The target is a lipocalin-domain protein from Pecora, the group of ruminants that includes cattle and deer. The site is mostly a face of β-strands, where tyrosines and a valine lie among charged and polar side chains, with loops at the edges.

Here is the target's sequence: MKVLVLSLLLGLVCDAQEADDQKTLSQLSGKWRTVYIASTRPEKIAEDGPFRAHVRYLVFDGEQGTVDFYFYVKLNGEWVAKHVTGQKTENNTYVVEYEGENKFEVIYASDTVLVVSVVNKDKNKKCGEIQLAGIFVKVNDIEEKALEIFKELLKLKGIEEKYIVNFFKGGDCPPCA

The binder is an antibody Fv, which starts as: VH: QVQLQQSRAELARPGASVKMSCKASGYTSTNNIMQWVKQRPGQALEWIGYINLNKGTTKNNQKFKDKATLTADKSSSTAYMQLSSLTSDDSAVYYCARRVHAPEYWGQGTTLTVSS VL: DIVLTQSPAILSVTPGDSVSLSCRASQSVSEYLHWYQQRSHESPRLLITYTFFLPSGIPSRFSGNGSGTDFTLNINSVETEDFGMYFCQQTNSFPYTFGGGTKLEIK

Computed backbone of the complex, before any changes:
Amino acid sequence: MKVLVLSLLLGLVCDAQEADDQKTLSQLSGKWRTVYIASTRPEKIAEDGPFRAHVRYLVFDGEQGTVDFYFYVKLNGEWVAKHVTGQKTENNTYVVEYEGENKFEVIYASDTVLVVSVVNKDKNKKCGEIQLAGIFVKVNDIEEKALEIFKELLKLKGIEEKYIVNFFKGGDCPPCA
Amino acid sequence: QVQLQQSRAELARPGASVKMSCKASGYTSTNNIMQWVKQRPGQALEWIGYINLNKGTTKNNQKFKDKATLTADKSSSTAYMQLSSLTSDDSAVYYCARRVHAPEYWGQGTTLTVSS
Amino acid sequence: DIVLTQSPAILSVTPGDSVSLSCRASQSVSEYLHWYQQRSHESPRLLITYTFFLPSGIPSRFSGNGSGTDFTLNINSVETEDFGMYFCQQTNSFPYTFGGGTKLEIK
Repeated sequence: MKVLVLSLLLGLVCDAQEADDQKTLSQLSGKWRTVYIASTRPEKIAEDGPFRAHVRYLVFDGEQGTVDFYFYVKLNGEWVAKHVTGQKTENNTYVVEYEGENKFEVIYASDTVLVVSVVNKDKNKKCGEIQLAGIFVKVNDIEEKALEIFKELLKLKGIEEKYIVNFFKGGDCPPCA
Repeated sequence: QVQLQQSRAELARPGASVKMSCKASGYTSTNNIMQWVKQRPGQALEWIGYINLNKGTTKNNQKFKDKATLTADKSSSTAYMQLSSLTSDDSAVYYCARRVHAPEYWGQGTTLTVSS
Repeated sequence: DIVLTQSPAILSVTPGDSVSLSCRASQSVSEYLHWYQQRSHESPRLLITYTFFLPSGIPSRFSGNGSGTDFTLNINSVETEDFGMYFCQQTNSFPYTFGGGTKLEIK
């Protein structure tokens, strides 16, 4: 099991792990499932919200510096398949075009869990920045450490725990794929 | 929405060279890869290679190393493929397609006919 | 180069039949296996990516499964618009390669 700790959580501390992080992230490509998403804008992750994203597959490409997201959202009562690509920036963050501009970052990774941070600028650009955080898993279990990191991430983002959406307790899911 | 417009059909003589184009339009994508694929009549698809439209870097199928040269014009979002030393085996439809892995967007194809 | 072998080469069916198309790789391609449909005189159309993911606009009668070397495309209740060529492609290793195709034709 490999554990990634990105220095952005530490703020002022510089860490020289970017090259190793690149190879490790590329090894994390595969089937993933959303367990938790939380946001400062709960309507974005509510029923029919564009960020209520049921992740299915992620592909990290270290050579091209990209990440591909394959996921479903429910829109107007219907499941819609989505595919978006993010391009890596200098700070080990990816810029992704989806419902505006997004800055995506992997905060913690193991063989079975991803804790992620997203900062969205809505396509209307009137709402300021929207904070999001999430946990993706490969199995139906969340490492205790990943949950601790996720909760600390929520505190740093100013997201109250009552805004966590649990995808495993919902009765509605995308088609079998 | 991404659209890929390829240049018109080409007729060429053996030994000549041709340069065909593929222009991307619609929306700005964070994936900058343009792929090229060959299909002879009644045959399977063959991957030629790809080019990063932003950086100009390429990845080429070794089979086409001395046949196909991939270039790009970043300012116009246009990819080019030059085929050299043409033979009848080069007669085919050539597609451009977007995305480095599984291409989701395909051009309409450029038909190349090489005849003496 | 990774060779993808598709079978059968030709599959003759009546609309309403359910069918399975096979793609076998000469070595493991993990889940990096994609399926394309090509109707006569058209560009290829991505049907399934990463073994099982259906892009937007692909009918749910299509499905995919497999891993490693053995992959299947299923069409539940074939419709008249489904006749044409089907190709698999691997993107696990360079050069990317395509299978020889399966022609789905009306019986």

Residues are numbered sequentially along each chain, with no antibody numbering scheme. Every structure and outcome here is computed, and none has been confirmed by experiment. Each candidate is made from the incumbent, the best design so far, and compared with it.

We begin with heavy-chain N52D + light-chain F53M. The asparagine, in CDR-H2, hydrogen-bonds to the target's Q64, while the phenylalanine, in CDR-L2, lies against the target's R56, Y70, F71, Y72 and A81. Predicted affinity is much lower. The complex cannot be placed reliably, so we have no new contacts to read. Losing an amide donor or a broad ring could each be responsible.

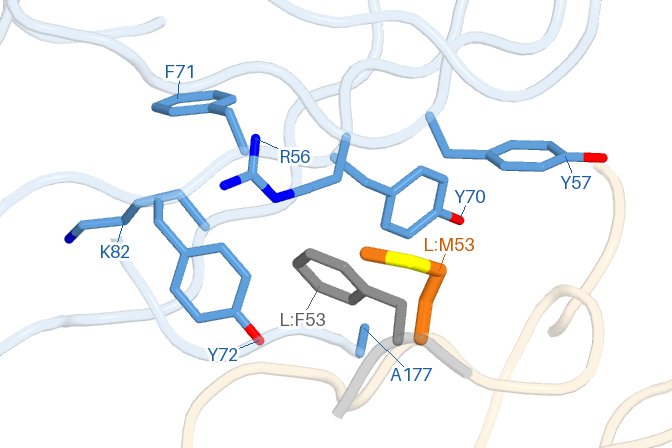
Light-chain F53M near the target's R56, Y70, F71 and Y72, with the old side chain gray, the new one orange and target residues blue. Each close-up shows one of several predicted models, with close polar atoms joined by dashes; the discussion ignores those that don't recur across predictions.

Next comes heavy-chain N31Y + light-chain Y50W. The asparagine, in CDR-H1, rests on the target's T85, and the tyrosine, in CDR-L2, covers the target's Y57, V59 and Y70. This candidate is a far poorer predicted binder. The tryptophan keeps those partners and adds a hydrogen bond to Y70, but the new tyrosine moves to the target's Q87. Heavy-chain T30 and N52 lose their hydrogen bonds, and light-chain F53 leaves F71. The extra bulk may push the antibody out of register.

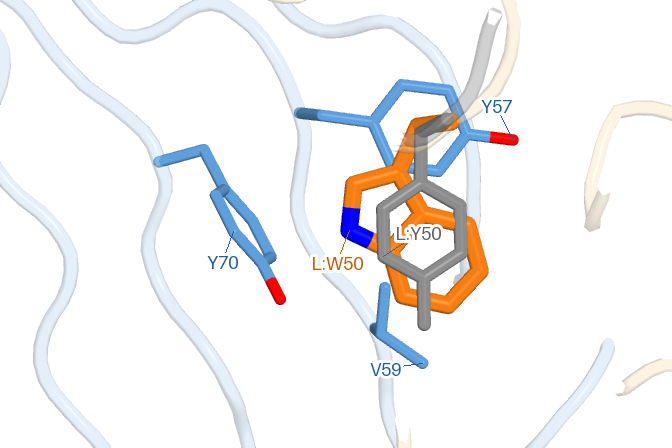
Light-chain Y50W with the target's Y57, V59 and Y70.

Light-chain Y50M + F53L replaces both the ring over the target's Y57, V59 and Y70 and the ring reaching from R56 to A81. It comes out far behind in the prediction. Methionine keeps the tyrosine's partners, but leucine reaches only Y57 and Y70. Heavy-chain N52 loses its bond to the target's Q64, although new contacts form with E63 and Q64. Aliphatic side chains probably cover this aromatic patch less well.

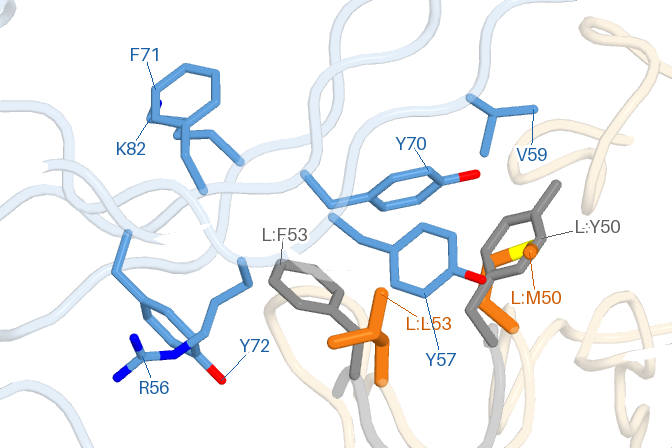
Light-chain Y50M + F53L among the target's R56, Y57, V59, Y70 and Y72.

Heavy-chain A102S adds a hydroxyl to a CDR-H3 residue with no consistent target contact. Predicted binding is sharply reduced, and no dependable binding geometry emerges. Contacts do not explain this; perhaps the hydroxyl disturbs the loop.

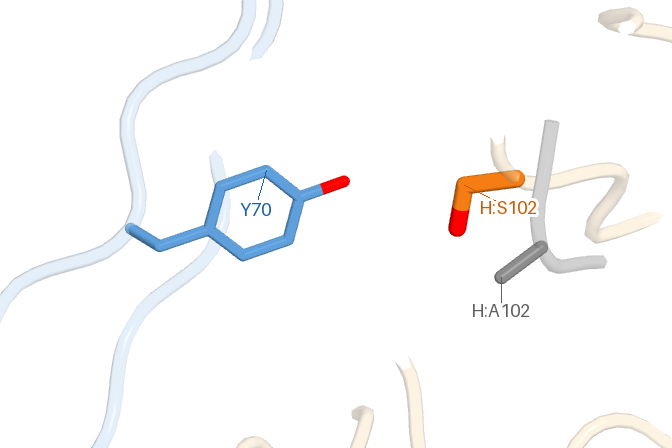
Heavy-chain A102S near the target's Y70.

Heavy-chain N31A trims the asparagine that rests on the target's T85. Predicted binding is essentially unchanged. Alanine touches T85 too, suggesting that the amide contributes little. We keep the incumbent.

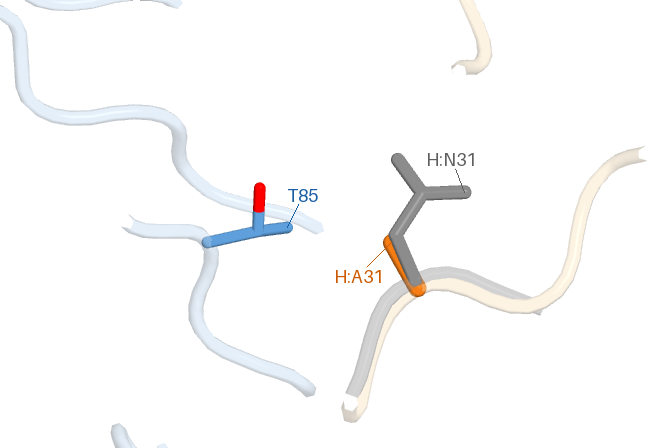
Heavy-chain N31A beside the target's T85.

Light-chain F94Y alters a CDR-L3 ring that only grazes the target's E63. Predicted affinity is higher, and this becomes the incumbent. The contact remains marginal, so the cause is uncertain, though a hydroxyl offers a carboxylate a partner that phenylalanine cannot.

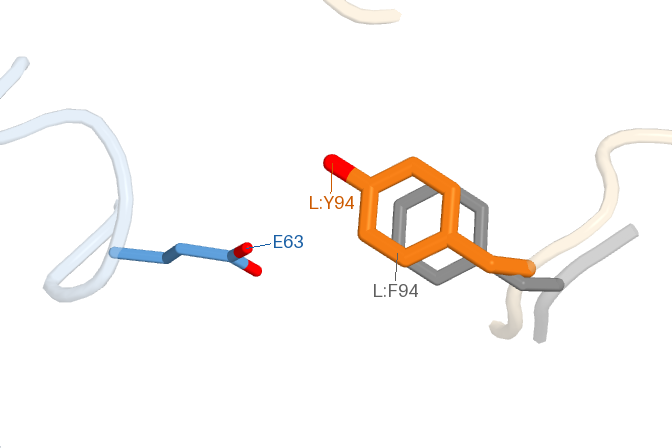
Light-chain F94Y beside the target's E63.

Now consider light-chain E31P + Y50L. The glutamate, in CDR-L1, forms a salt bridge with the target's K31 and a hydrogen bond to Y57, while the tyrosine covers Y57, V59 and Y70. The candidate is predicted to bind much worse, and its placement is unreliable. Both mutations alter partners of Y57, and proline also constrains the backbone, so we cannot apportion the loss.

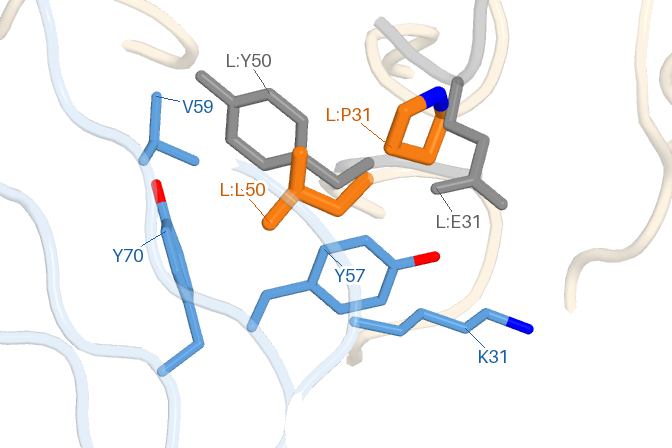
Light-chain E31P + Y50L with the target's K31, Y57, V59 and Y70.

Light-chain E31D shortens that same partner of the target's K31 and Y57 while keeping its charge. It comes out about level in the prediction, and the incumbent stays. Aspartate still touches Y57, but the salt bridge and hydrogen bond disappear, as does the contact of light-chain S56 with the target's A81. The salt bridge appears dispensable.

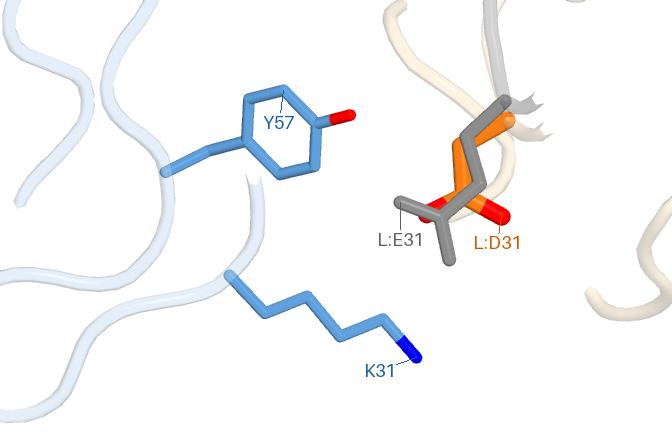
Light-chain E31D with the target's K31 and Y57.

Heavy-chain T28S + light-chain F53L changes a CDR-H1 threonine that brushes the target's E97 and the ring spanning R56, Y70, F71, Y72 and A81. Predicted affinity is lower. Serine still brushes E97, while leucine again reaches only Y57 and Y70. Light-chain S56 leaves A81, and heavy-chain V100 meets the target's Q64. The shrunken footprint of the leucine is the likelier cause, though it is not tested alone.

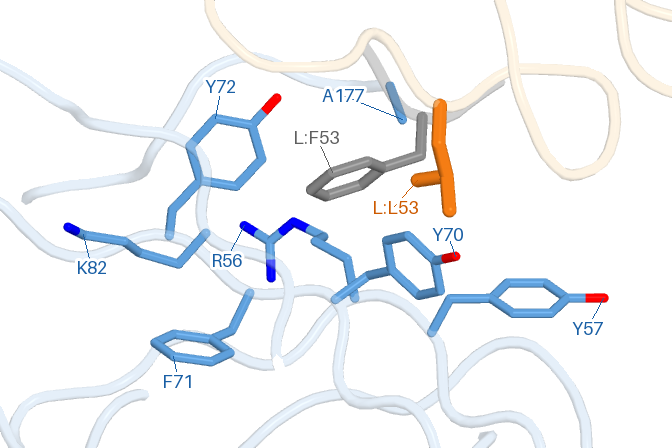
Light-chain F53L among the target's R56, Y57, Y70, F71 and Y72.

Light-chain E31D + P55M shortens the glutamate bound to the target's K31 and Y57 and replaces a CDR-L2 proline at the fringe of A81. This is a better predicted binder, and both mutations go forward. Aspartate touches Y57, methionine stays peripheral, and heavy-chain E104 loses its packing against the target's H83. Since E31D alone was neutral, P55M seems to make the difference, by itself or in combination. The contacts give no reason, but removing proline may let the loop settle.

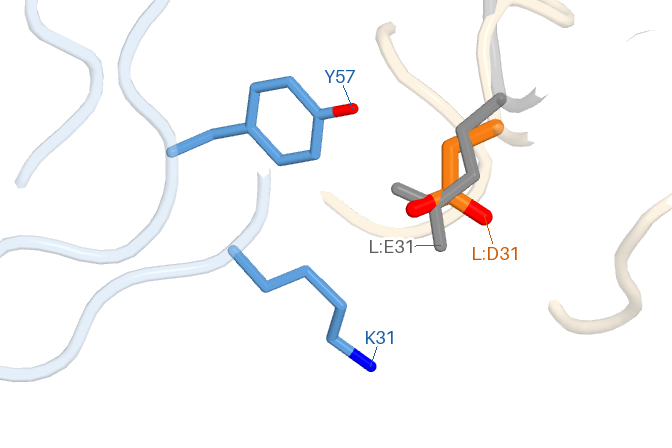
Light-chain E31D next to the target's K31 and Y57.

Heavy-chain V100N + light-chain Y32R changes a CDR-H3 valine that skims the target's D68 and a CDR-L1 tyrosine that skims S29 and Y57. Predicted binding is improved, giving us a new incumbent. Asparagine lightly contacts the target's D61, Q64 and D68, and arginine keeps the tyrosine's faint contacts. Heavy-chain H101 and E104 gain packing against D61 and H83, respectively. An amide plausibly suits these polar, acidic surroundings better than valine, but either mutation could be responsible.

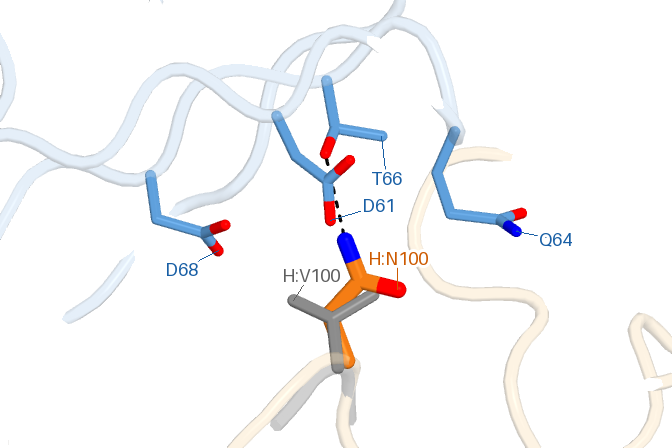
Heavy-chain V100N near the target's D61, Q64 and D68.

Light-chain Y50S + F52S removes the ring over the target's Y57, V59 and Y70 and a CDR-L2 ring against K31 and A177. The candidate falls far behind in the prediction. Both serines hydrogen-bond to Y57, the first through backbone, but the other partners are abandoned. Heavy-chain H101 shifts its packing from the target's D61 to V59, and heavy-chain E104 loses packing against H83. New hydrogen bonds apparently cannot repay the lost nonpolar surface.

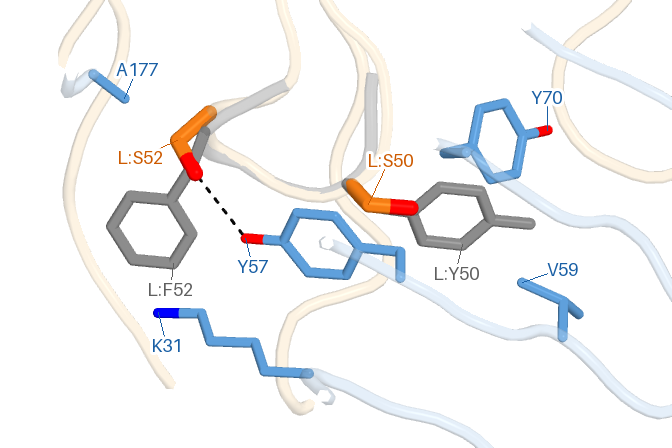
Light-chain Y50S + F52S with the target's K31, Y57, V59, Y70 and A177.

Light-chain Y50S + L54Q changes that same tyrosine over the target's Y57, V59 and Y70, along with a CDR-L2 leucine at the edge of Y72 and A81. Predicted affinity is far lower. Serine retains only Y57, and glutamine just grazes A81. Heavy-chain H101 again trades the target's D61 for V59, and heavy-chain K59 loses a salt bridge with the target's E63. The histidine may be sliding into space the tyrosine has vacated.

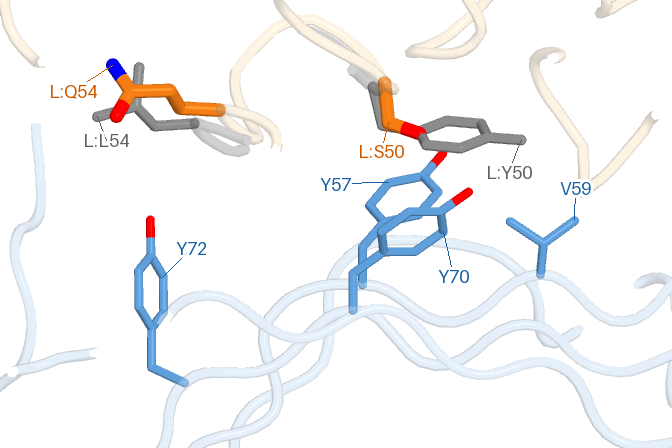
Light-chain Y50S + L54Q with the target's Y57, V59, Y70 and Y72.

Light-chain D31I replaces the aspartate, which in the incumbent both touches and hydrogen-bonds to the target's Y57. It is predicted to bind far worse, with no trustworthy arrangement of the complex. A branched, nonpolar side chain probably suits the neighborhood of a tyrosine hydroxyl and a lysine less well than either acid does.

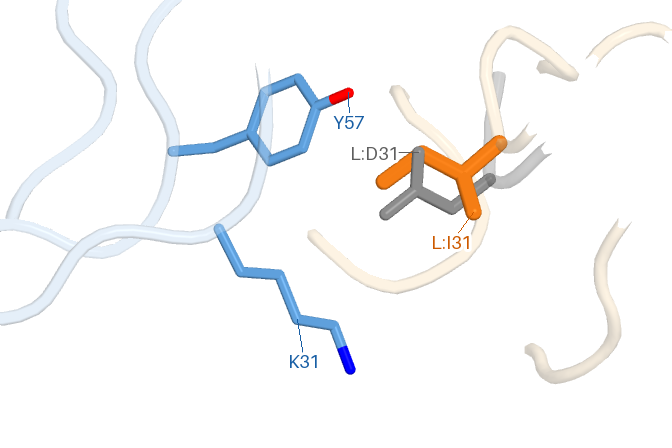
Light-chain D31I with the target's K31 and Y57.

Heavy-chain R99G + light-chain V29I removes a CDR-H3 arginine that leans on the target's H83 and enlarges a CDR-L1 valine with no regular target contact. Predicted binding is about the same, so the incumbent stands. Neither new residue holds a contact. The K59 salt bridge and E104 packing of the heavy chain go, while heavy-chain Y50 gains a hydrogen bond to the target's E63. The arginine seems expendable, unless other changes compensate.

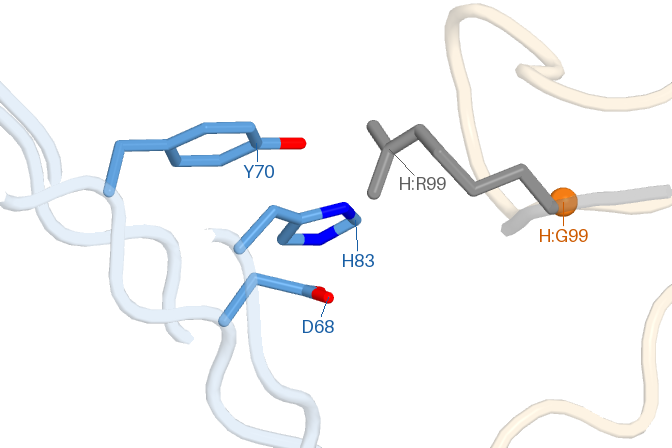
Heavy-chain R99G near the target's D68, Y70 and H83.

The best design overall carries heavy-chain V100N and light-chain E31D + Y32R + P55M + F94Y. Its predicted affinity is far higher than the starting antibody's, and its interface is modelled with confidence, with light-chain Y94 now hydrogen-bonded to the target's E63.

Its sequence is: VH: QVQLQQSRAELARPGASVKMSCKASGYTSTNNIMQWVKQRPGQALEWIGYINLNKGTTKNNQKFKDKATLTADKSSSTAYMQLSSLTSDDSAVYYCARRNHAPEYWGQGTTLTVSS VL: DIVLTQSPAILSVTPGDSVSLSCRASQSVSDRLHWYQQRSHESPRLLITYTFFLMSGIPSRFSGNGSGTDFTLNINSVETEDFGMYFCQQTNSYPYTFGGGTKLEIK

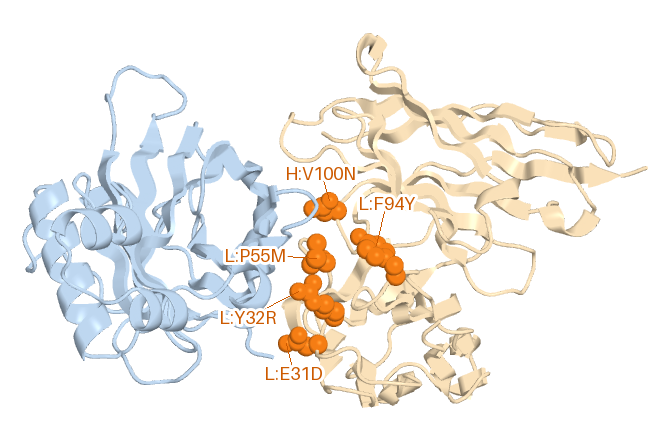
The whole final complex, with the target pale blue, the binder pale orange and side chains that differ from the start as orange spheres.

So what does this target want? The predictions favor aromatic cover for its strand face: light-chain Y50 over Y57, V59 and Y70, light-chain F53 across R56, Y70, F71, Y72 and A81, and light-chain F52 against K31 and A177. Every candidate altering these rings falls behind, although each carries more than one mutation. Beside the target's Y57, they favor an acid at light-chain position 31, with or without a salt bridge.

Around that core, they favor polar partners: light-chain Y94 and heavy-chain K59 for the target's E63, heavy-chain Y50 and N52 for Q64, heavy-chain H101 for D61, heavy-chain E104 for H83, and heavy-chain T30 for the backbone of T85. The predicted gains come at the margins, from light-chain Y94, light-chain M55 alongside D31, and heavy-chain N100 together with light-chain R32. They argue against serine at heavy-chain position 102, isoleucine at light-chain position 31, and trading the CDR-L2 rings for small or aliphatic side chains, even when new hydrogen bonds appear.